# An antibody against the helical face of YybP

We start with an antibody Fv lying across a helical surface of YybP, an uncharacterized lipoprotein from Bacillus subtilis. Every structure and binding effect we discuss is computed rather than measured.

The target sequence: CGMLDQVNDGLNYTSEAAGYVEKVKTFAEEAPELAEKAVNDTEAKEKLEAQLESIQKAAADFNELTPPDAAAEIHRTIQEHNETLQKSAEDVLKQAEEGKVSLKELEQSDLVQNAKQITDVMGQIEKLGE

The starting antibody: VH: EVQLVQSGAEVKKPGASVKVSCKASGYNFIIHKIHWVRQAPGQGLEWIGYIYPLDGGTTYRRKFQGRVTMTADTSTSTVYMELSSLRSEDTAVYYCAREGIGESYYDSLDYWGQGTLVTVSS VL: DVQVTQSPSSLSASVGDRVTITCRSSQSVRDYFGYNLLSWYLHKPGKAPQLLIYEASNRASGVPDRFSGSGSGTDFTLTISSLQPEDFATYYCQQSRSTPWTFGQGTKVEIK

Computed backbone of the complex, before any changes:
């Protein structure tokens, strides 16, 4: 994590979870177009690969958070989706590195759909602050 | 209840800057993006951009890039929009609005401030 | 940029009338998941805009059921099934599929 955030300022679980979900949302919005372009565009392929790597790392970092009791169910739900997300991202990343990624491959991997499911819990995260 | 309360009307001369505040209450401030939209007299609504209080990230409509700055103060749950190098065509009511959350990817403006009239005249 | 165009620009109607307003976008506003990212707002002079419809057809909380939205892709309709005196306002559609977010030019509804 960046030391620009003061360690003792108390970033709480809600902030960390919302930040993760926003990253997943951005990925889900951008990845299909990148995958479509990646067939013929090396820059799009490289951006997609970077996003896949970033989302795998973000998921792993989220899994290491310790939720408060009130957030335990939400945390577990996201962890379950993260397992599928990380596996699917690894598979798609391998295919992208081999020059085989396409929108069809992305759709078949369920990667974007699983990311969508993670973003859908954002309303529940909002309610934790209530 | 969700409320967005904006600062009062401003009268400015061309070339000046204006900074409008938008104080949020009744919800988790940091996880909702705040958009700014304006309406010039006799005109429709025009999107300016947004700020995400969680990380301070901003996106501005190209025509405002370089003249607009949005900031958020999480300790007071307040967003600011500063518009510089004002021109007469910047005369408008400026609104802040909260982006909704849920299965729709935060894609609508569900609560709006009361508006701030900015008048730019010689 | 995605442009959205409303029709008509203004209309006059009586209390009880069925009113329809159309919105057309220059590009599809449907996202990868099939959601139509188009919203409708009501705006009265001196008041803040009010969200009526999101995702083309979902009524926002507290919005009367006489308001409904329909359409997909590039063509959308807001319907007021029985116009009430408080429905005098200007109505805007707005796409949120891509930045910049864009609004239609507005439709002014006047009560006869």
């Amino acid at each position: 994590c960046g030391m620009l955030d003061q360690v003792n300022d108390g970033l709480n679980y809600t902030s960390e979870a919302a930040g993760y979900v926003e990253k997943v949302k951005t990925f889900a919005e951008e990845a299909p177009e990148l995958a479509e372009k990646a067939v013929n565009d090396t820059e799009a392929k490289e951006k997609l690969e970077a996003q896949l790597e970033s989302i795998q790392k973000a998921a792993a970092d989220f899994n290491e958070l310790t939720p408060p009791d009130a957030a335990a169910e939400i945390h577990r739900t996201i962890q379950e989706h993260n397992e599928t997300l990380q596996k699917s991202a690894e598979d798609v990343l391998k295919q992208a590195e081999e020059g085989k990624v396409s929108l069809k491959e992305l759709e078949q991997s369920d990667l974007v759909q699983n990311a969508k499911q993670i973003t859908d819990v954002m309303g529940q995260i909002e309610k934790l602050g209530e | 209840e969700v409320q967005l309360v904006q600062s009062g009307a401003e009268v400015k001369k061309p070339g000046a800057s204006v900074k409008v505040s938008c104080k949020a209450s009744g919800y988790n401030f940091i996880i909702h993006k705040i958009h700014w939209v304006r309406q010039a007299p006799g005109q429709g609504l025009e999107w300016i951009g947004y700020i995400y209080p969680l990380d301070g990230g901003t996106t501005y409509r190209r025509k405002f890039q370089g003249r607009v700055t949005m900031t958020a103060d999480t300790s007071t749950s307040t967003v600011y929009m500063e518009l510089s190098s004002l021109r007469s065509e910047d005369t408008a009511v400026y609104y802040c609005a909260r982006e909704g959350i849920g299965e729709s990817y935060y894609d609508s403006l569900d609560y709006w401030g009361q508006g701030t009239l900015v008048t730019v005249s010689s | 940029d995605v442009q959205v165009t409303q029709s008509p620009s203004s209309l006059s109607a009586s209390v009880g009338d069925r009113v329809t307003i159309t919105c057309r976008s220059s590009q599809s506003v449907r996202d990868y998941f099939g959601y139509n990212l188009l919203s409708w707002y009501l705006h009265k002079p001196g008041k803040a805009p009010q969200l009526l419809i999101y995702e083309a057809s979902n009524r926002a909380s507290g919005v009367p059921d006489r308001f409904s939205g329909s359409g997909s892709g590039t063509d959308f309709t807001l319907t007021i099934s029985s116009l009430q005196p408080e429905d005098f306002a200007t109505y805007y559609c707005q796409q949120s599929r891509s930045t910049p977010w864009t609004f239609g030019q507005g439709t002014k509804v006047e009560i006869k």

Residues are numbered sequentially along each chain, without a standard antibody scheme.

In the heavy-chain CDR-H1 and CDR-H2 loops, Ile30, Ile31 and Leu54 cover target Ser15 and Ala18, while Lys33 and Tyr52 meet target Glu22. Heavy-chain His32 and Arg98 both reach target Glu126. From CDR-H3, heavy-chain Ile101 and Tyr106 rest against target Met122. The light-chain contribution comes from CDR-L1, whose aromatic Tyr32, Phe33 and Tyr35 spread over a patch that includes target Ala28, Pro32, Val112 and Lys116.

This design is our first running best, and each round is built on the running best and compared with it.

## The heavy-chain loops across the helices

Round 1 makes heavy-chain Tyr105→Asp, in CDR-H3, and predicted binding is about the same. The tyrosine leans on target Lys116. You might expect an acid to pair with that lysine, but the aspartate finds no lasting partner. We keep the starting design.

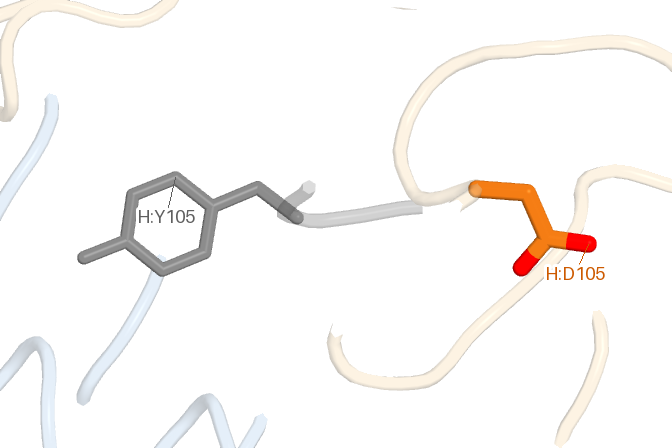
Heavy-chain Tyr105→Asp, with the old binder laid onto the new pose, the old side chain gray and the new one orange; target residues, blue in close-ups, are too distant to appear here. Here and below, any dashes link polar atoms that lie close in one sampled model; the text goes by what most predictions agree on, which may be fewer bonds.

In round 2, heavy-chain Tyr105→Phe leaves the predicted stability of the complex essentially unchanged. Only a hydroxyl is removed, yet the pose shifts and the ring leaves target Lys116. Heavy-chain Tyr106 gains a hydrogen bond to target Glu29 while light-chain Tyr32 loses much of its packing, so gains and losses may cancel. The mutation is set aside.

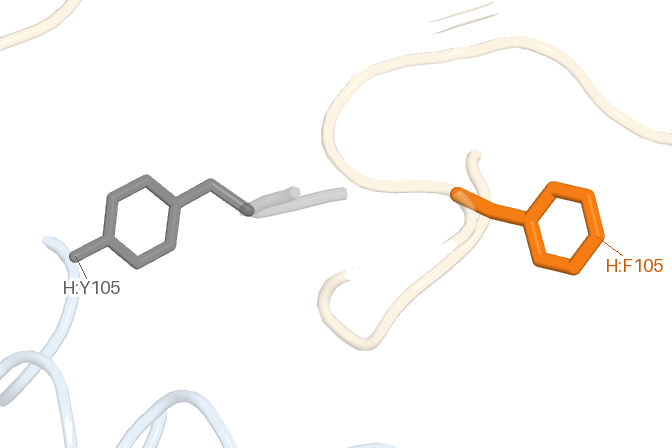
Heavy-chain Tyr105→Phe, with the old binder overlaid on the new pose and no target residue near enough to draw.

Round 3 combines heavy-chain Ile31→Phe/Tyr105→Phe, again with no real change in predicted binding. In CDR-H1, Ile31 touches target Ala18 and Glu126, and the larger ring extends that reach to Thr14. Heavy-chain Phe105 now lies against target Lys25, Ala28, Lys116 and Thr119, but heavy-chain Ile30 and Leu54 come away from target Ser15. Broader contact at the mutated sites brings no net benefit, and neither mutation stays.

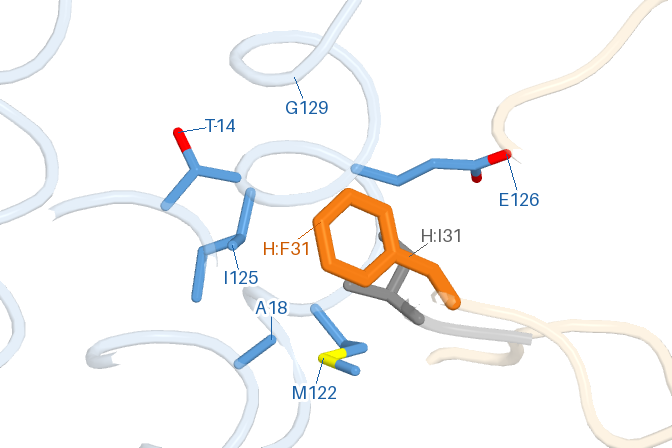
Heavy-chain Ile31→Phe among target residues including Thr14, Ala18 and Glu126.

With heavy-chain Lys33→His, round 4 is predicted to bind about as tightly as the running best. This CDR-H1 lysine forms a salt bridge with target Glu22 but also sits near the positive target Lys25. Histidine simply rests against Glu22, plausibly giving up an attraction and a repulsion together. Heavy-chain His32 also loses its hydrogen bond to target Glu126. We keep the lysine.

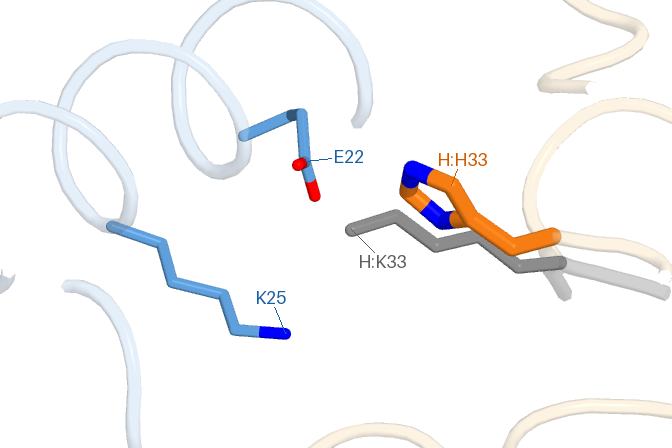
Heavy-chain Lys33→His beside target Glu22 and Lys25.

Round 5, heavy-chain Ile31→Tyr/Tyr105→Lys, is predicted to destabilize the complex. Tyr31 keeps the isoleucine's neighbours and adds target Thr14 and Met122, while Lys105 holds on to nothing and heavy-chain Ile30 leaves target Ser15. A positive charge near target Lys116 could be unfavorable, but neither mutation is tested alone, so we cannot assign the cost. Both are dropped.

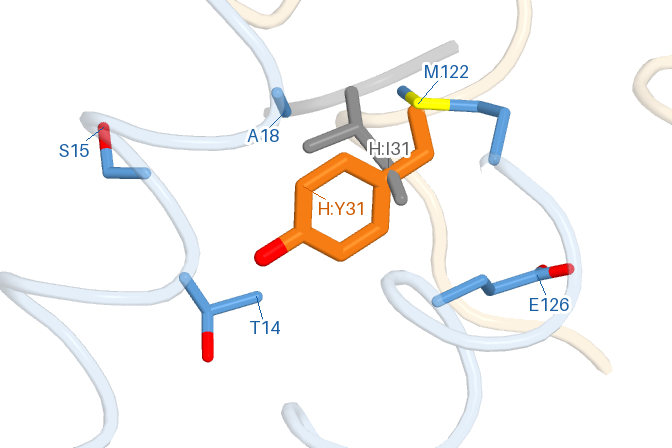
Heavy-chain Ile31→Tyr with target Thr14, Ser15, Ala18, Met122 and Glu126.

Round 6 changes CDR-H3 with heavy-chain Glu103→Gly/Tyr106→Arg, and predicted binding hardly moves. Glu103 has no steady partner, and the glycine only grazes target Asp120. Tyr106 lies against target Lys25 and Met122, whereas arginine merely brushes Lys25 and Thr119. The contacts do not explain why losing that ring costs so little. The running best stands.

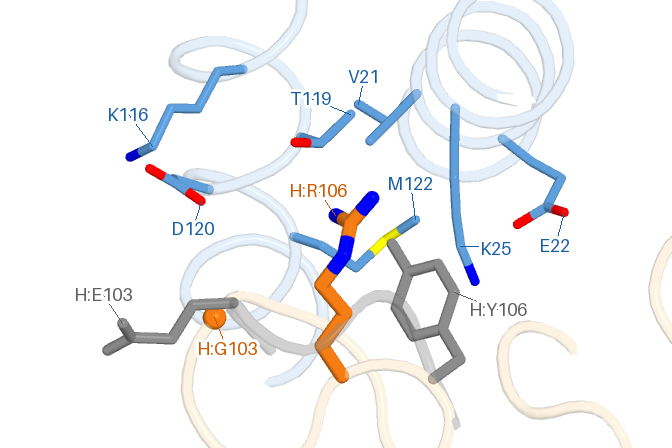
Heavy-chain Glu103→Gly/Tyr106→Arg near target Lys25, Thr119, Asp120 and Met122.

Heavy-chain Ile101→Tyr, in round 7, is predicted neither to stabilize nor to destabilize the complex appreciably. Either side chain sits on target Met122, whose flexible, nonpolar chain can suit both branched and aromatic partners. The ring gains no new partner, and heavy-chain Ile30 and light-chain Tyr32 lose some packing. Isoleucine stays.

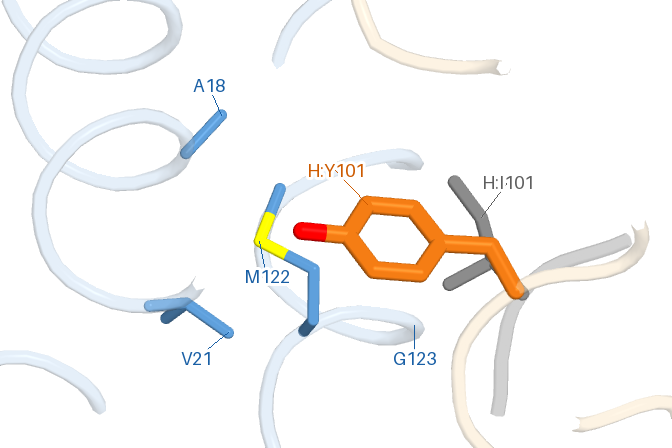
Heavy-chain Ile101→Tyr with target Ala18, Val21, Met122 and Gly123.

Round 8 tries heavy-chain Tyr105→Glu, and predicted affinity stays level. Although longer than aspartate, glutamate also fails to pair with target Lys116, and light-chain Tyr35 loses contact with that lysine too. Since Asp, Phe and Glu are all tolerated here, the original tyrosine's contact probably contributes little. We are still on the starting design.

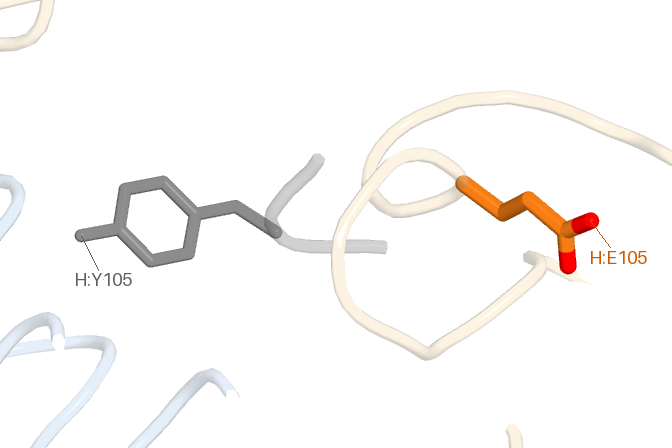
Heavy-chain Tyr105→Glu, with the old binder superimposed on the new pose and no target residue within drawing range.

## Around target Glu126 and Glu29

Round 9 brings heavy-chain His32→Arg/Asp107→Trp, and this design is predicted to bind more tightly. In CDR-H1, the histidine's hydrogen bond to target Glu126 becomes a salt bridge, as suits a reliably positive arginine facing an acid. In CDR-H3, an aspartate with no stable contact gives way to a tryptophan that hydrogen-bonds to target Glu29. Heavy-chain Asn28 also settles against target Glu126. This round alone cannot divide the credit, and both mutations enter the running best.

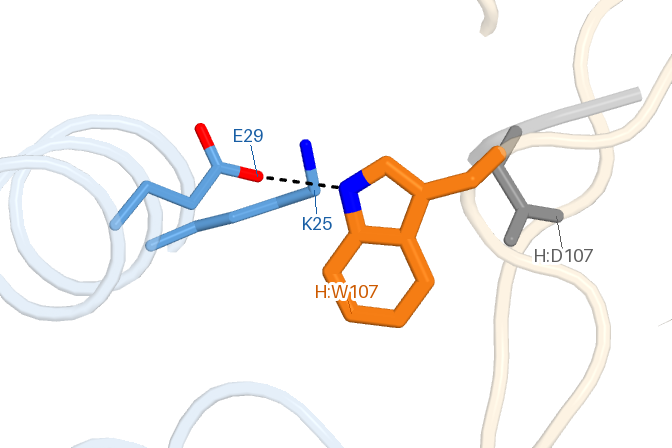
Heavy-chain Asp107→Trp beside target Lys25 and Glu29.

In round 10, heavy-chain Asn28→Lys is predicted to stabilize the complex slightly. The CDR-H1 asparagine touches target Glu126 and hydrogen-bonds to it through its own backbone. Lysine stays against that residue and bonds to the target backbone at Glu126 and Leu128. A helix ends here, and its exposed carbonyl oxygens may welcome a long, positive side chain. We carry Lys28 forward.

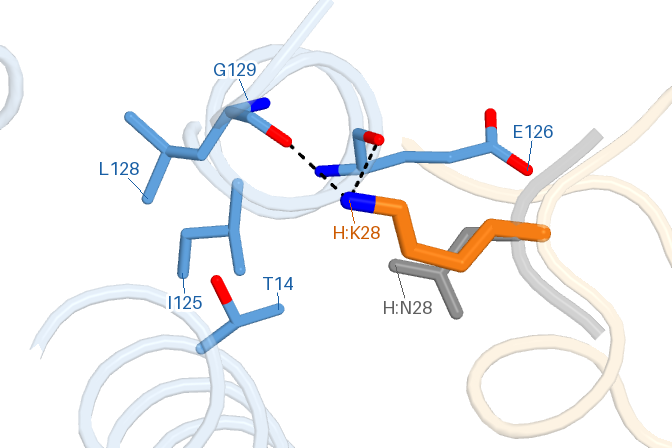
Heavy-chain Asn28→Lys with target Thr14, Ile125, Glu126, Leu128 and Gly129.

## The light-chain patch and the heavy-chain flank

Round 11 makes light-chain Tyr32→Ile, and the antibody is predicted to bind more tightly. In the running best, this CDR-L1 tyrosine touches target Pro32, Leu103 and Glu107. Isoleucine keeps target Pro32 and Glu107, gives up Leu103, and picks up Ala28 and Val112. A compact, branched hydrocarbon seems to fit this largely nonpolar patch better. It joins the three heavy-chain mutations in the running best.

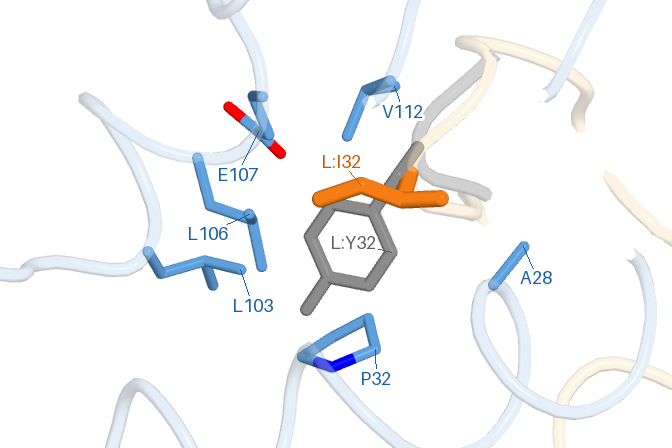
Light-chain Tyr32→Ile among target Ala28, Pro32, Leu103, Leu106, Glu107 and Val112.

With heavy-chain Arg32→Asn, round 12 is predicted to bind more weakly. The short, neutral asparagine loses the salt bridge to target Glu126 and finds no substitute. Heavy-chain Lys28 also loses its hold on target Glu126 and Leu128. The arginine may therefore both pair with the acid and help position the surrounding loop. We retain it.

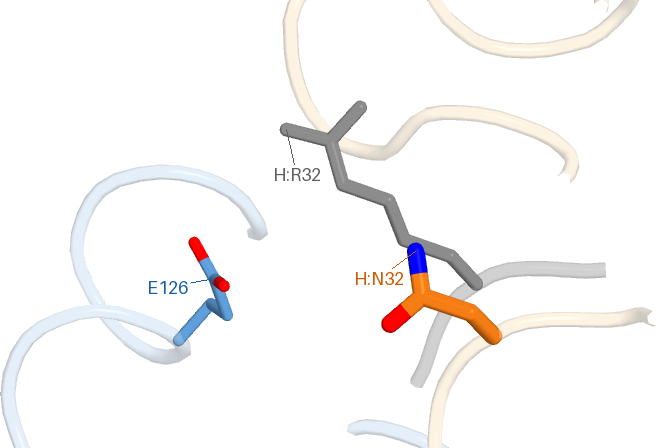
Heavy-chain Arg32→Asn opposite target Glu126.

Round 13, heavy-chain Ile31→Arg/Ile101→Tyr, is predicted to destabilize the complex severely. Between them, the isoleucines cover target Ala18, Met122 and Glu126. The mutant cannot be placed reliably, so we have no new contacts to interpret. Tyr101 is tolerated in round 7, which casts suspicion on putting a charge at position 31, but that comparison involves an earlier background. Neither mutation is kept.

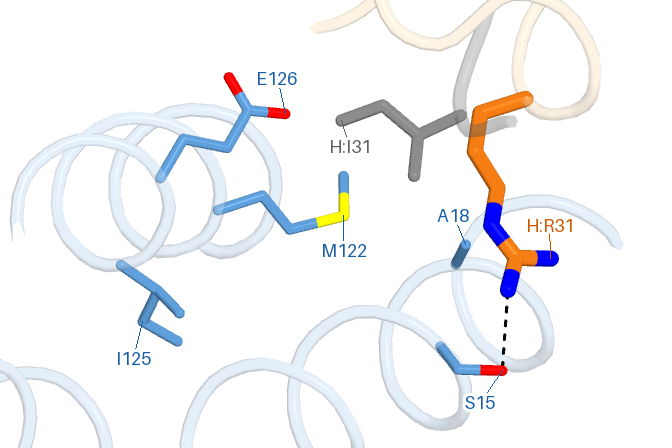
Heavy-chain Ile31→Arg with target Ser15, Ala18, Met122, Ile125 and Glu126.

For round 14 we have light-chain Phe33→Ser, a design predicted to bind far more weakly. The phenylalanine nestles among target Ala28, Val112, Ala115, Lys116 and Thr119, and its backbone hydrogen-bonds to Lys116. Serine only skims target Val112, Gln113 and Lys116, and neighbouring light-chain Ile32 loses target Ala28. The likely cost is the nonpolar surface that a small, polar residue cannot cover. Phenylalanine stays.

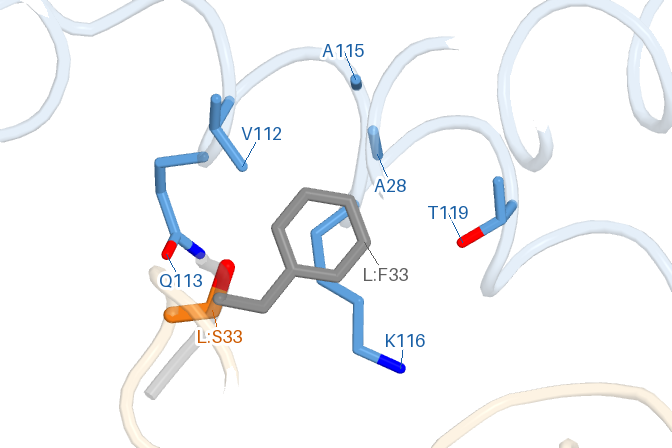
Light-chain Phe33→Ser facing target Ala28, Val112, Gln113, Ala115, Lys116 and Thr119.

Round 15 pairs heavy-chain Leu54→Asp/light-chain Tyr35→Trp, and the combination is predicted to destabilize the complex greatly. The CDR-H2 leucine covers target Ser15 and Ala18, and the CDR-L1 tyrosine lies along target Lys116. No trustworthy arrangement emerges for the mutant. Burying an acid against small, uncharged residues could be costly, as could crowding in a larger ring, and we cannot separate the two. Both are discarded.

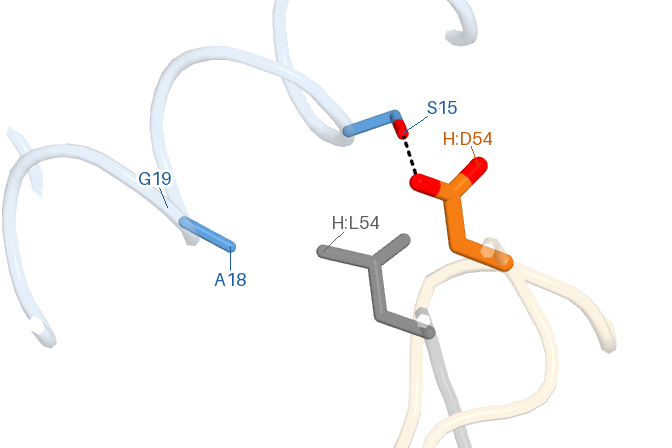
Heavy-chain Leu54→Asp over target Ser15, Ala18 and Gly19.

## Around target Lys25, Lys116 and Ser15

Round 16 makes the reversion heavy-chain Trp107→Asp, with little effect on predicted binding. Tryptophan rests on target Lys25 and hydrogen-bonds to Glu29. Aspartate instead forms a salt bridge with that lysine, at the price of sitting near the negative glutamate. Taken with round 12, this suggests that heavy-chain Arg32 supplies most of the gain in round 9. The running best keeps Trp107.

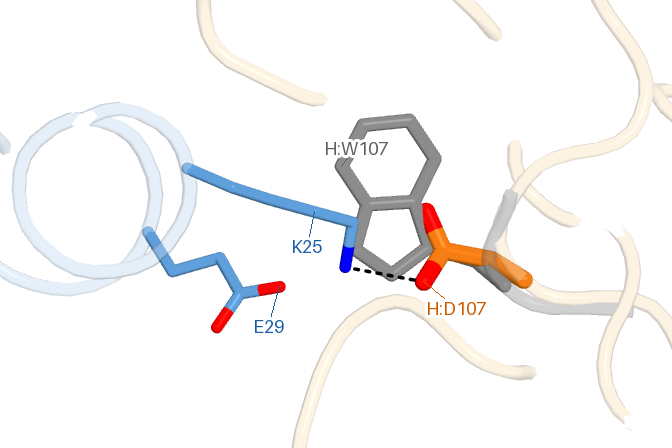
Heavy-chain Trp107→Asp next to target Lys25 and Glu29.

In round 17, the light-chain Phe33→Trp variant is predicted to bind more weakly. Tryptophan retains most of the packing and hydrogen-bonds to the backbone of target Val112, but it loses the contact with target Thr119 and the backbone bond to Lys116. Heavy-chain Lys28 also loses its bond to target Glu126. The penalty is milder than with serine, suggesting a site that favors a ring of about phenylalanine's size. We keep Phe33.

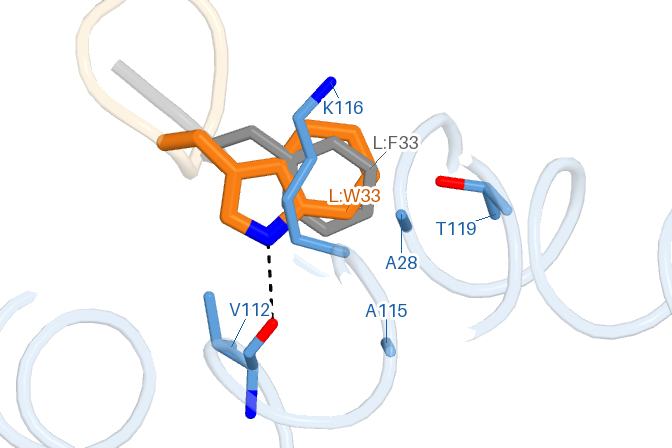
Light-chain Phe33→Trp among target Ala28, Val112, Ala115, Lys116 and Thr119.

Round 18 tests heavy-chain Tyr52→Phe/Trp107→Asp, and the complex is predicted to be about as stable as before. In CDR-H2, phenylalanine meets target Glu22 as tyrosine does, so the hydroxyl appears dispensable. Asp107 again trades the tryptophan's contacts for attraction to target Lys25 and repulsion from Glu29. The running best is unchanged.

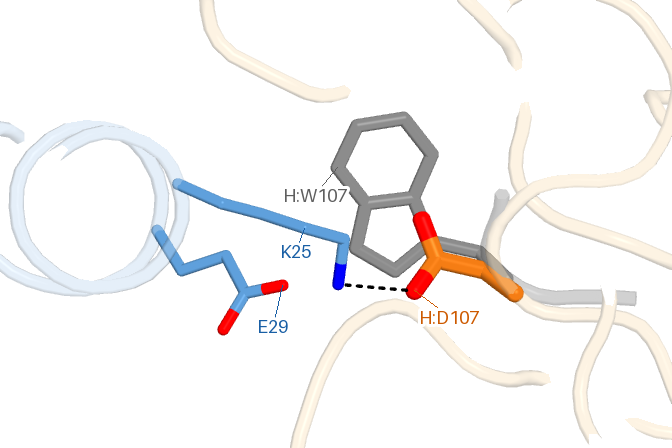
Heavy-chain Trp107→Asp in the double mutant, with target Lys25 and Glu29.

Heavy-chain Ile30→Leu, in round 19, makes no appreciable difference to predicted binding. Both isomers make only glancing contact with target Ser15, so moving the branch point at this CDR-H1 position probably changes little that the target feels. Isoleucine remains.

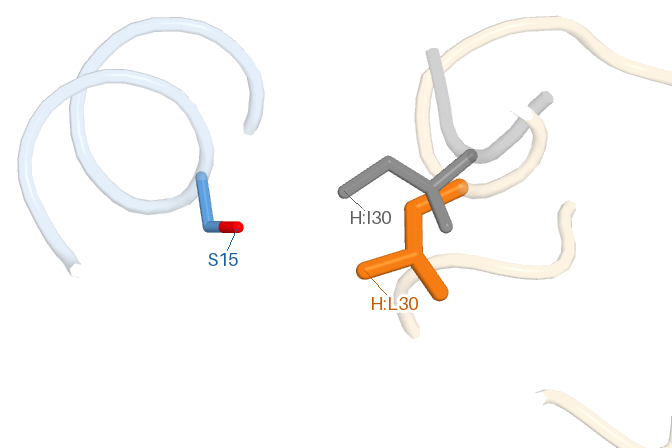
Heavy-chain Ile30→Leu beside target Ser15.

## The whole interface

The best design overall is the one from round 11, carrying heavy-chain Asn28→Lys/His32→Arg/Asp107→Trp and light-chain Tyr32→Ile. It is predicted to bind far more tightly than the starting antibody, and its interface is modelled with confidence.

Its sequence: VH: EVQLVQSGAEVKKPGASVKVSCKASGYKFIIRKIHWVRQAPGQGLEWIGYIYPLDGGTTYRRKFQGRVTMTADTSTSTVYMELSSLRSEDTAVYYCAREGIGESYYWSLDYWGQGTLVTVSS VL: DVQVTQSPSSLSASVGDRVTITCRSSQSVRDIFGYNLLSWYLHKPGKAPQLLIYEASNRASGVPDRFSGSGSGTDFTLTISSLQPEDFATYYCQQSRSTPWTFGQGTKVEIK

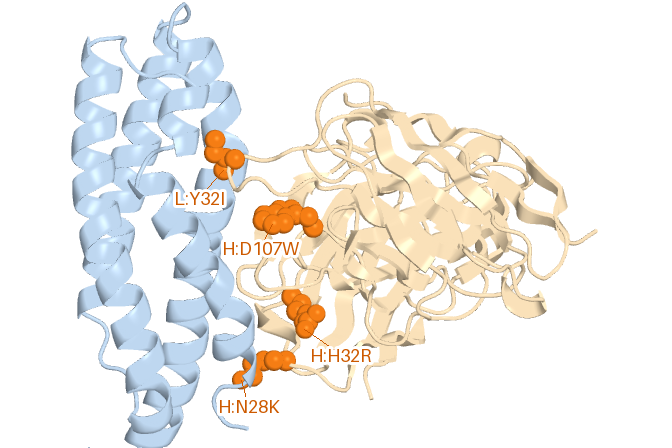
The whole final complex, with the target pale blue, the binder pale orange and the side chains that differ from the start as orange spheres.

So what does this target want? On the nonpolar patch around target Ala28, Pro32, Val112 and Ala115, the predictions favor well-sized hydrophobic residues: isoleucine at light-chain 32 and phenylalanine at light-chain 33. Enlarging that phenylalanine is disfavored, and replacing it with a small, polar residue much more so.

At target Glu126 and the helix end beside it, the predictions favor long, positive side chains. Arginine at heavy-chain 32 supplies a salt bridge that asparagine cannot, and lysine at heavy-chain 28 adds a slight benefit, probably by reaching the target backbone.

Over target Ser15, Ala18 and Met122, they favor keeping heavy-chain 31, 54 and 101 hydrophobic. Charges at 31 or 54, and lysine at heavy-chain 105, are best avoided, although that evidence comes only from paired mutations.

There is more freedom at heavy-chain 30, 33, 52 and 107, and otherwise at 105, where alternatives leave predicted binding about level. An added contact or salt bridge does not guarantee a gain, particularly around target Glu22, Lys25 and Glu29, where a charge drawn to one residue can be repelled by the next.